Mutating a minibinder against a DUF2835 family protein

The target is a DUF2835 family protein from Halomonadaceae.

Target sequence: MAGESVIVDVVIHRDDWLRVYEGTAWRVWVRARDGRSVVFPARILQPWMEHEGVFGSFMIHYDGEGKFHSVEKIGDVPRDTPPSPIG

Starting binder sequence: GPVRLDSEADIARLLARRENARLAARVVRADDGVFPARTEREARIGRALFDAFDRSPRLFRFAMRVLRERGLLAPPQ

Predicted complex (target, then binder):
């Protein structure tokens, strides 16, 4: 089945990521590079969590109903990217 | 201004328009997945629905019931 993908530039600082770990936040809202607003589960970025948080450009693969398939980090996040809302 | 959905009446009012009901069905099907909004209107309404459903399993179940009654979601197994 053919899938869909988006590229998102993500900045989630340590204090915000701790909310994901504690279970009081679990969704990320970002503007994808194609201009769409995208909501996805924060947990898919856990493999890239580092001491200061999660920072990177990611390609997210999913199907037409929105079911998550995979994610890969494709590069460093552009400079001055604003923090990604999480809740 | 921001859309906030706190009650079954709020959900029912929003879903009265078919385009909103179709959008809500997309939100429900995405669940814990990926939801790309095509317009700013979809982003605002989708966010309000995700927020409401995350806060209240009762509102989520109410929305599912309404959407199923309208044939926009498959029946439960």
């Amino acid at each position: 089945m053919a899938g869909e993908s988006v590229i998102v530039d993500v900045v989630i600082h340590r204090d915000d990521w701790l909310r994901v770990y504690e279970g009081t936040a679990w969704r990320v809202w970002v503007r994808a590079r194609d201009g769409r607003s995208v909501v996805f589960p924060a947990r898919i970025l856990q493999p890239w969590m580092e001491h200061e948080g999660v920072f990177g450009s990611f390609m997210i693969h999913y199907d037409g109903e929105g079911k998550f398939h995979s994610v890969e980090k494709i590069g460093d996040v552009p400079r001055d990217t604003p923090p990604s809302p999480i809740g | 201004g921001p859309v906030r959905l706190d009650s079954e009446a709020d959900i029912a009012r929003l879903l009265a328009r078919r385009e909103n009901a179709r959008l809500a069905a997309r939100v429900v099907r995405a669940d814990d997945g990926v939801f790309p909004a095509r317009t700013e209107r979809e982003a605002r309404i989708g966010r309000a629905l995700f927020d409401a459903f995350d806060r209240s399993p009762r509102l989520f179940r109410f929305a599912m019931r309404v959407l199923r009654e309208r044939g926009l979601l498959a029946p439960p197994q």

All structures and binding effects here are computed predictions, so experiments could tell a different story.

Step 1. The starting binder is the first template. With leucine in place of both its Phe35 and its Asp54, predicted binding is greatly reduced, and the variant cannot be placed reliably on the target. In the template, Phe35 lies against the target's Val39 and shares a backbone hydrogen bond with it. Asp54 contacts and hydrogen-bonds to the target's Trp26 and forms a salt bridge with its Arg27. Leucine has no charge to offer that arginine, a plausible cost, though either mutation could be responsible.

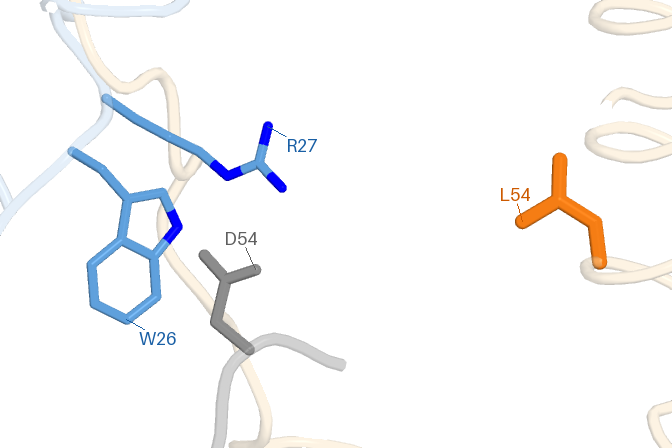
Leucine in place of Asp54, laid onto the template's pose beside target Trp26 and Arg27, with the old side chain gray, the new one orange and target residues blue. These views use one predicted model apiece and draw its polar contacts as dashes; a bond that most other predictions lack is treated as absent in the text.

Step 2. Leucine in place of Phe50 and glutamate in place of Asp54 leave predicted binding greatly reduced, again without a trustworthy pose. The template's Phe50 rests against the target's Arg27, the same residue Asp54 pairs with. Glutamate keeps the charge but carries it farther out, while leucine lacks a flat ring. Charge alone is evidently not enough to preserve this patch.

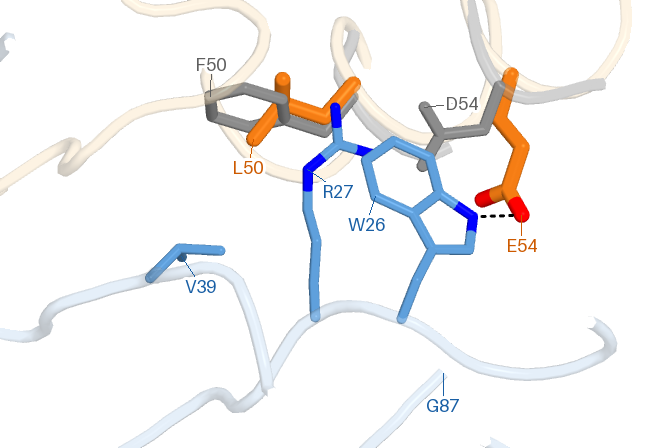
Glutamate in place of Asp54 and leucine in place of Phe50, with target Trp26, Arg27 and Val39.

Step 3. Phenylalanine in place of Ala37, together with glutamate in place of Met64, improves predicted binding. Loop residue Ala37 reaches only the target's Ser37. Phenylalanine keeps that contact and its backbone hydrogen bond, and extends to the target's Trp29 and Val39, while binder Val34 picks up target Ile60. Covering more nonpolar surface is the likely benefit, since position 64, in helix 4, has no steady target contact before or after. This variant becomes the template.

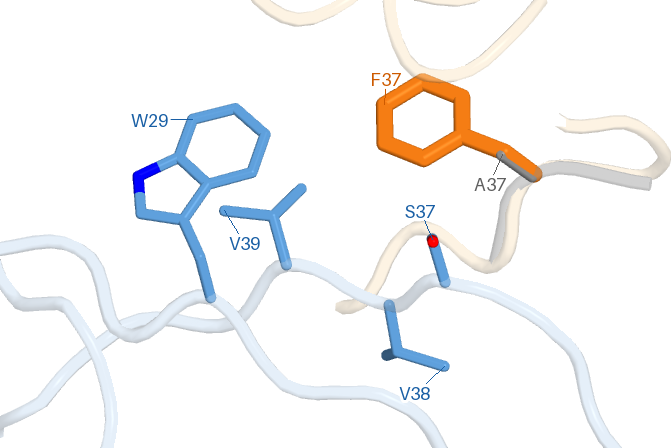
Phenylalanine in place of Ala37, with target Trp29, Ser37, Val38 and Val39.

Step 4. Predicted binding improves with leucine in place of Val28 and tyrosine in place of Asp31. Tyr31 keeps the loop's backbone hydrogen bond to the target's Arg27 and also leans against that residue, as aromatic rings often do with arginine. Position 28, in helix 2, stays off the interface. The gain comes even though binder Asp32 loses its salt bridge to target Arg43 and binder Phe35 loses its packing with target Val39. Both mutations join the template.

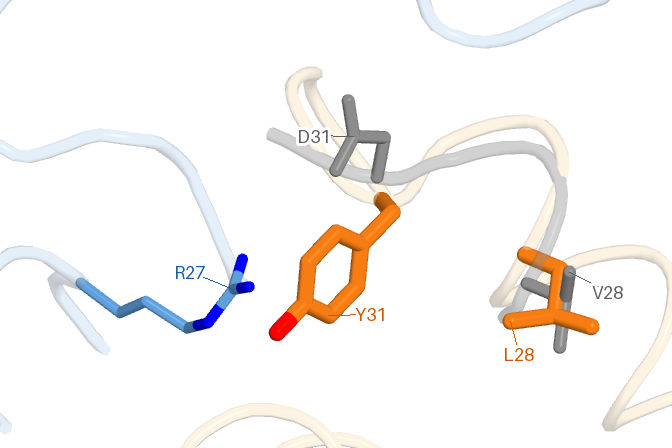
Tyrosine in place of Asp31 and leucine in place of Val28, with target Arg27.

Step 5. Proline in place of Phe37 and tyrosine in place of Arg47 greatly reduce predicted binding. Proline has no backbone NH to donate, and the hydrogen bond to the target's Ser37 disappears along with the ring's contacts to Trp29 and Val39. Nearby, binder Val34 and Pro36 also lose contacts. Tyr47, in helix 3, still meets target Trp29, so the disrupted loop is the more obvious suspect.

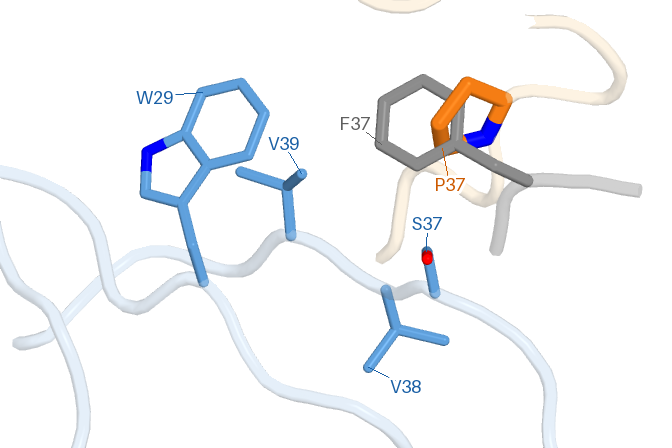
Proline in place of Phe37, with target Trp29, Ser37, Val38 and Val39.

Step 6. This step puts proline in place of Phe35, histidine in place of Pro36, glutamate in place of Phe50 and asparagine in place of Asp54. Predicted binding is greatly reduced, and no dependable complex emerges. Proline could disturb the backbone pairing with target Val39, and histidine replaces a ring nestled against target Arg36 and Tyr62. Glutamate puts a charge where Phe50 now covers target Arg27, Trp29 and Val39, and asparagine cannot form a salt bridge. Any of these could contribute.

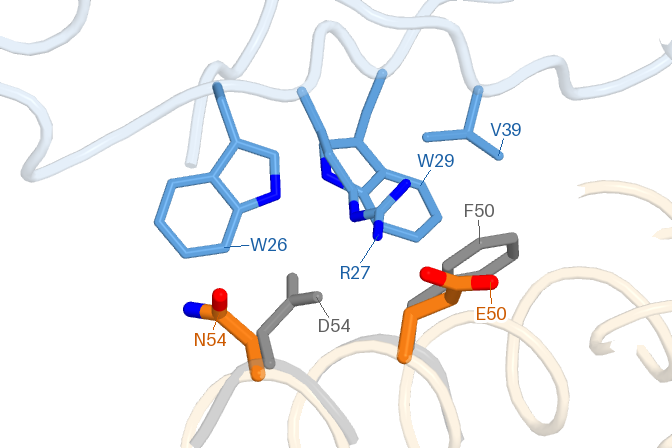
Glutamate in place of Phe50 and asparagine in place of Asp54, laid onto the template's pose with target Trp26, Arg27, Trp29 and Val39.

Step 7. With isoleucine in place of Pro36 and phenylalanine in place of Arg47, predicted binding is reduced. Ile36 actually touches more of the target, adding Val6 and Val38 to Arg36 and Tyr62, and Phe47 keeps the contact with target Trp29. However, binder Val34 loses target Phe40 and Ile60, and binder Phe50 loses Trp29. Proline's rigidity may help seat the neighboring residues.

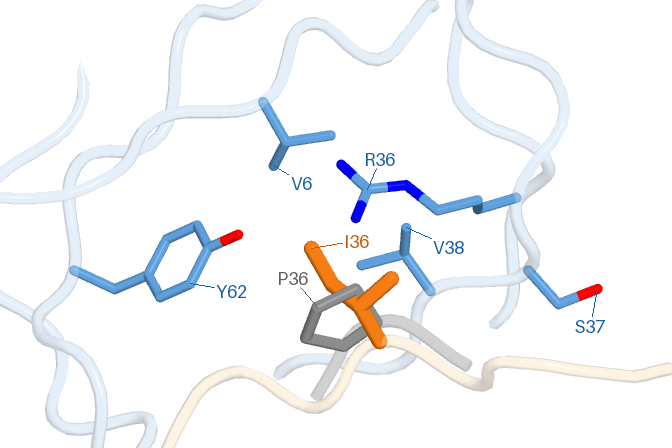
Isoleucine in place of Pro36, with target Val6, Arg36, Val38 and Tyr62.

Step 8. Predicted binding is greatly reduced by methionine in place of Val34 and tyrosine in place of Phe37. Val34 sits in a hydrophobic cluster of target Phe40, Ile60, Tyr62 and Phe68. The longer, more flexible methionine trades Phe68 for Val38 while keeping the backbone hydrogen bond to target Gly66. Tyr37 makes the same contacts as phenylalanine. These modest shifts do not explain so large a drop.

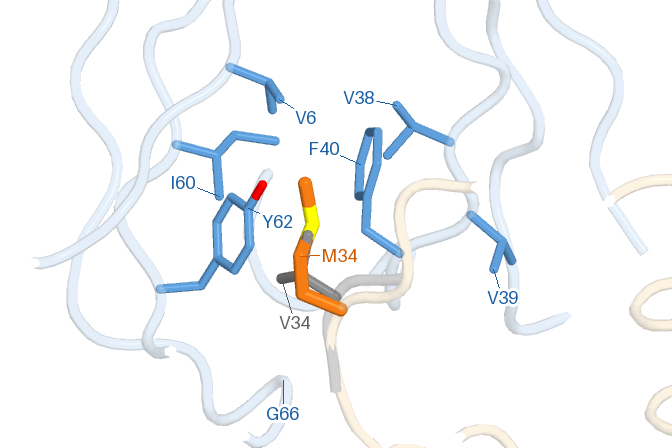
Methionine in place of Val34, with target Val38, Phe40, Ile60, Tyr62 and Gly66.

Step 9. Isoleucine in place of Val34 and leucine in place of Phe37 give greatly reduced predicted binding. Both keep their backbone hydrogen bonds, but Ile34 loses the target's Phe40, and Leu37 no longer reaches its Trp29 or Val39. Binder Phe35 regains target Val39, which does not make up the difference. Being hydrophobic seems insufficient in this loop without the matching shape.

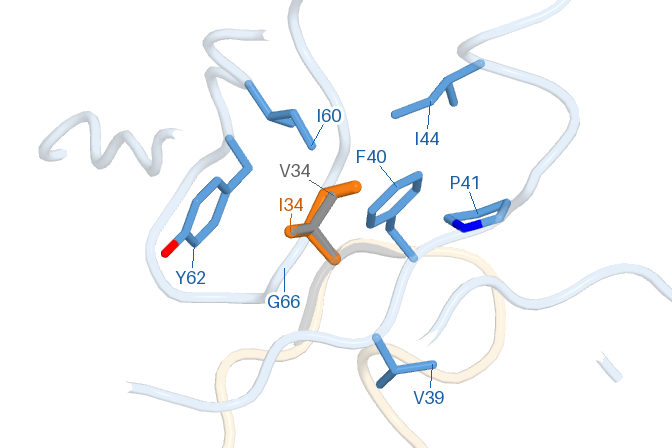
Isoleucine in place of Val34, with target Phe40, Ile60, Tyr62 and Gly66.

Step 10. When leucine goes in place of both Arg47 and Phe50 in helix 3, predicted binding is greatly reduced. Leu47 touches the target's Trp29 and Val39, but Leu50 loses both and keeps only Arg27. Binder Phe37 also comes away from Trp29, and binder Tyr31 stops resting on Arg27. The larger original side chains may support a shared packing surface that the leucines cannot fill.

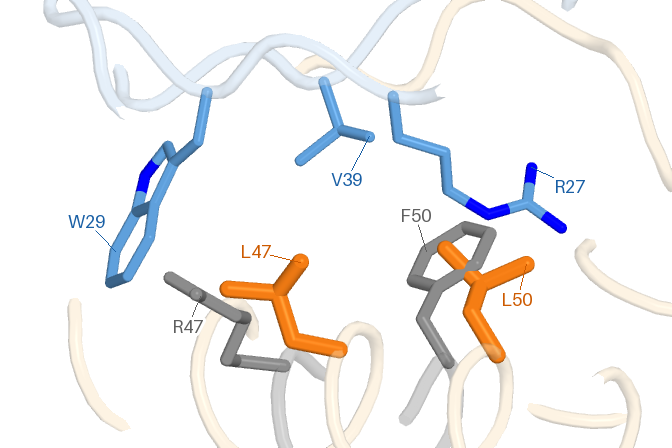
Leucine in place of Phe50 and of Arg47, with target Arg27, Trp29 and Val39.

Step 11. Phenylalanine in place of Pro36 and arginine in place of Phe37 reduce predicted binding. Like isoleucine earlier, Phe36 adds the target's Val6 and Val38, and again binder Val34 loses contacts, here target Phe40 and Phe68. Arg37 keeps the old ring's partners but brings a charge near target Arg31 and Arg36. Binder Arg29 gains target Glu65, while binder Phe50 loses Val39. The repeated pattern suggests that bulk at position 36 unseats Val34.

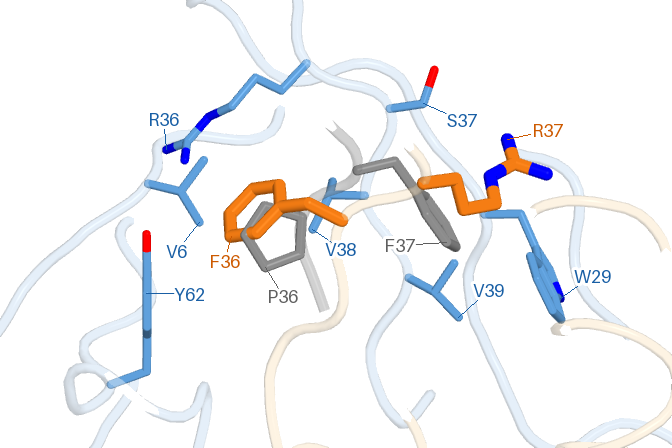
Arginine in place of Phe37 and phenylalanine in place of Pro36, with target Val6, Trp29, Arg36, Val38, Val39 and Tyr62.

Step 12. The mutations are tryptophan in place of Gly33, isoleucine in place of both Val34 and Phe37, and glutamate in place of Asp54. Predicted binding is greatly reduced, and the binder's position becomes uncertain. Gly33 only skims the target's Val39, Phe40, Pro41 and Gly66, and tryptophan may need room or a backbone shape unavailable there. The Phe37 ring and the short acid at 54 go too, so the cause is unresolved.

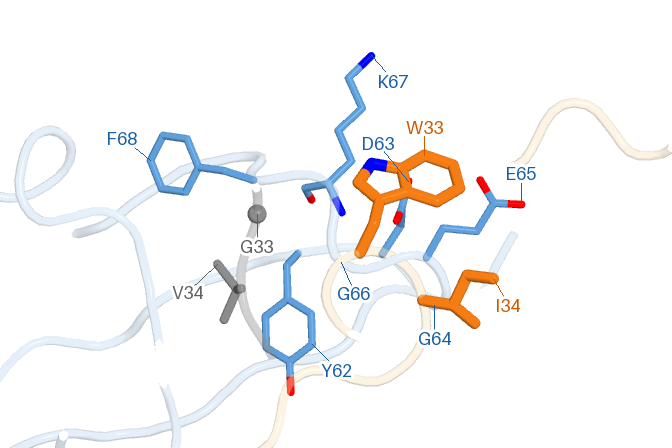
Isoleucine in place of Val34 and tryptophan in place of Gly33, laid onto the template's pose near target Tyr62, Glu65, Gly66 and Phe68.

Step 13. Predicted binding is essentially unchanged with isoleucine in place of Val34 and glutamine in place of Glu40. This time Ile34 retains all of valine's contacts, which points toward Leu37 as the main problem in step 9. Neutral Gln40, in helix 3, gives up the salt bridge to the target's Arg31 and only brushes it, so that bridge appears dispensable here. The template stays as it is.

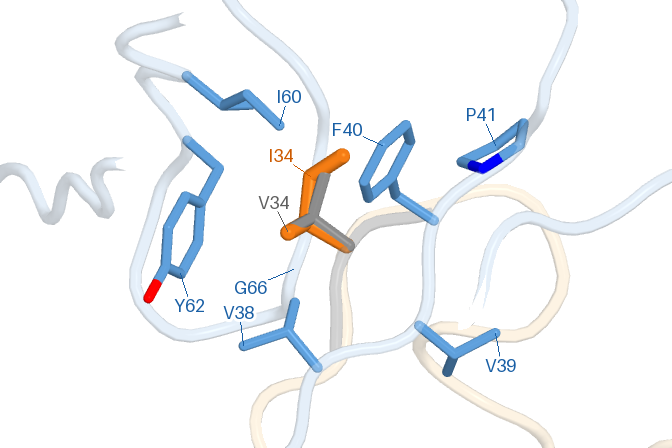
Isoleucine in place of Val34, with target Phe40, Ile60, Tyr62 and Gly66.

Step 14. Isoleucine in place of Phe35, glutamate in place of both Arg38 and Arg44, and methionine in place of Phe60 together improve predicted binding. Ile35, a branched residue suited to extended backbones, keeps the hydrogen bond to target Val39 and restores packing against it. Glu38 forms a salt bridge with target Arg36, where arginine had no steady partner. Positions 44 and 60 make no lasting contact, though the lower positive charge may suit this arginine-rich face. Binder Glu40 gains a hydrogen bond to target Ser37, while Tyr31 and Phe37 ease away from target Arg27 and Ser37, respectively. The credit cannot be divided, and all four mutations enter the template.

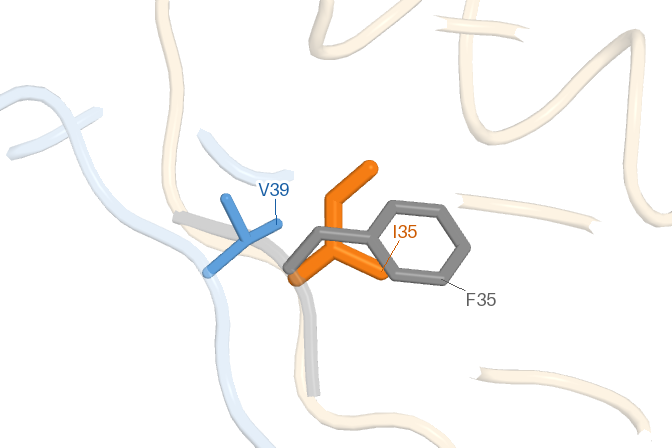
Isoleucine in place of Phe35, with target Val39.

Step 15. With histidine in place of Phe37 and aspartate in place of Glu40, predicted binding is reduced. The smaller, more polar histidine keeps the backbone hydrogen bond to the target's Ser37 but loses its Trp29 and Val39. Asp40 still pairs with target Arg31, though it drops its own hydrogen bond to Ser37. Since glutamine was tolerated at 40, the lost ring packing is the likelier cause.

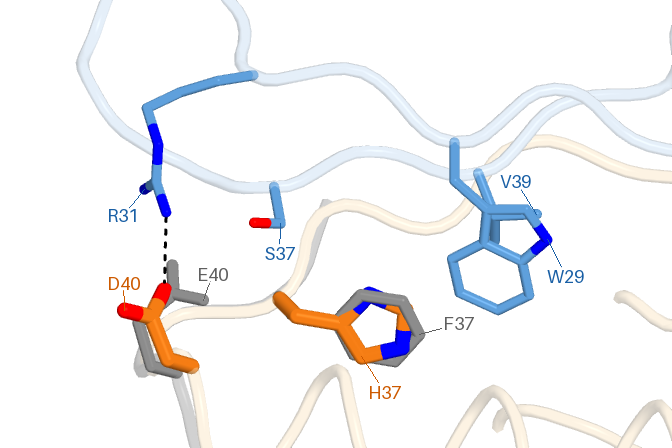
Histidine in place of Phe37 and aspartate in place of Glu40, with target Trp29, Arg31, Ser37 and Val39.

Step 16. Leucine in place of Ala30, alanine in place of Val34, arginine in place of Glu38 and isoleucine in place of Glu40 greatly reduce predicted binding. Leu30, in helix 2, spreads from target Gly66 onto Glu65 and Lys67, but Ala34 only grazes the hydrophobic cluster that valine filled. The salt bridges to target Arg36 and Arg31 both vanish. The added surface contact apparently cannot offset these combined losses.

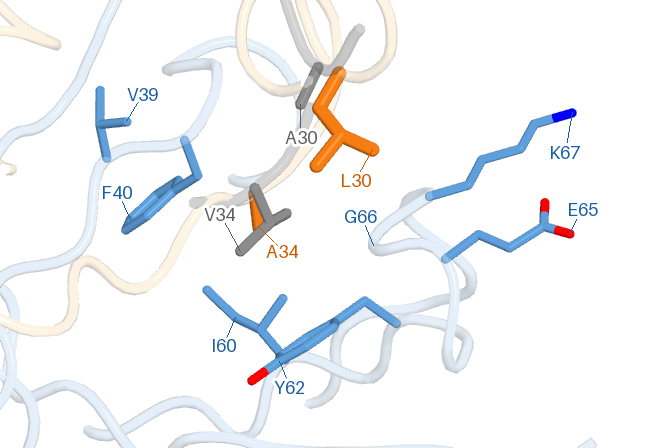
Alanine in place of Val34 and leucine in place of Ala30, with target Phe40, Ile60, Tyr62, Glu65, Gly66 and Lys67.

Step 17. Isoleucine in place of Ala30 and methionine in place of Phe50 leave predicted binding about unchanged. Unlike leucine, Met50 still spans the target's Arg27, Trp29 and Val39, suggesting that reach matters more than aromaticity here. Ile30 swaps target Gly66 for Trp26 and Val39. Binder Tyr31 and Asp32 engage target Arg43, while binder Glu40 loses its hydrogen bond to Ser37. With no net gain, the template is kept.

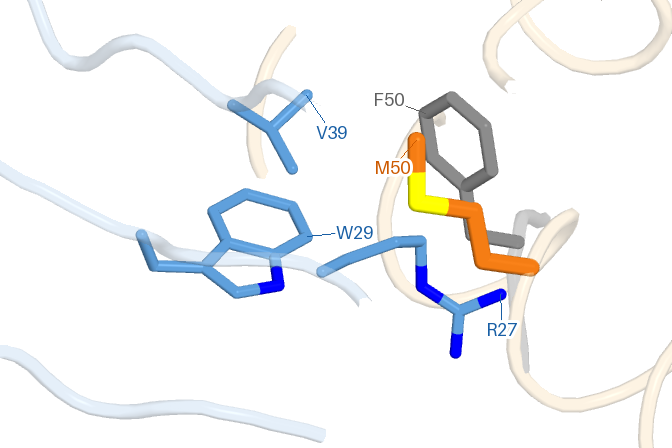
Methionine in place of Phe50, with target Arg27, Trp29 and Val39.

Step 18. Predicted binding is effectively unchanged by glutamine in place of Arg29 and aspartate in place of Glu38. Either side chain at binder position 29 only skirts the target's Glu65. The shorter Asp38 stays near target Arg36 but loses the salt bridge, so that particular pairing is probably not the whole reason for the gain in step 14. Neither mutation is carried forward.

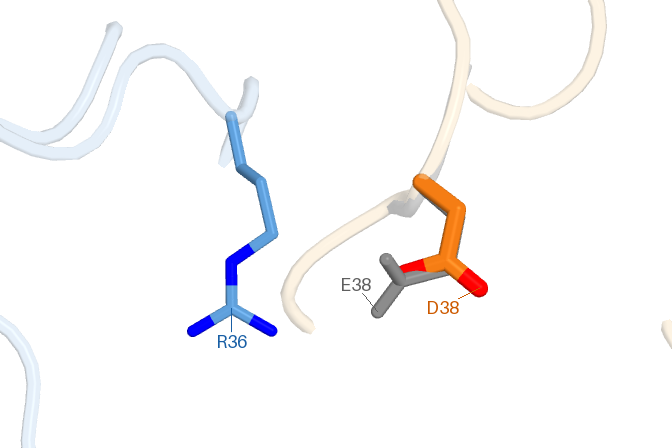
Aspartate in place of Glu38, with target Arg36.

Step 19. With aspartate in place of Tyr31 and tryptophan in place of Arg47, predicted binding is greatly reduced. Tyr31 has only a glancing contact with target Arg27 in this template, whereas Asp31 forms a salt bridge and a backbone hydrogen bond with target Arg43. Trp47 still meets target Trp29. Yet binder Ala30, Val34 and Ile35 lose target Gly66, Ile60 and Val39, respectively. Either mutation may shift the loop, costing more than the new polar contacts return.

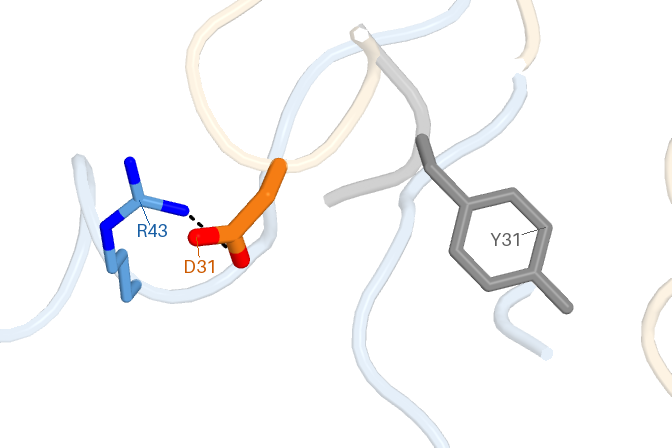
Aspartate in place of Tyr31, with the old binder laid onto the new pose beside target Arg43.

The best design is the template from step 14, which carries the mutations of steps 3, 4 and 14. Its predicted binding is greatly improved over the start, and its interface is modelled with confidence.

Final binder sequence: GPVRLDSEADIARLLARRENARLAARVLRAYDGVIPFETEREAEIGRALFDAFDRSPRLMRFAERVLRERGLLAPPQ

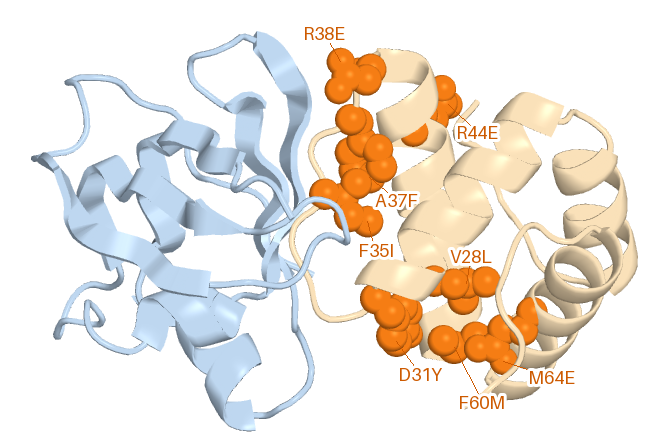
The whole final complex, with the target pale blue, the binder pale orange and side chains that differ from the start as orange spheres.

For this target, the predictions favor a binder loop whose backbone at positions 34, 35 and 37 hydrogen-bonds to the target's Gly66, Val39 and Ser37. Position 34 suits valine, or possibly isoleucine, in the cluster of target Phe40, Ile60, Tyr62 and Phe68. Isoleucine fits at 35, proline at 36, and phenylalanine at 37, where it covers target Trp29 and Val39.

On helix 3, they favor arginine at 47 against target Trp29, phenylalanine or methionine at 50 reaching target Arg27, Trp29 and Val39, and aspartate at 54 beside target Trp26 and Arg27. Acids at 38 and 40 complement the target's Arg36 and Arg31, though each salt bridge can be lost without evident cost.

The predictions argue against proline at 35 or 37, bulk at 33 or 36, alanine or methionine at 34, leucine at 50, and replacing Phe37, Arg47 or Asp54. Each of these was tested alongside other mutations, so the individual verdicts are inferences. Across the series, extra contacts tend not to help when they loosen the packing around Val34 or Phe37.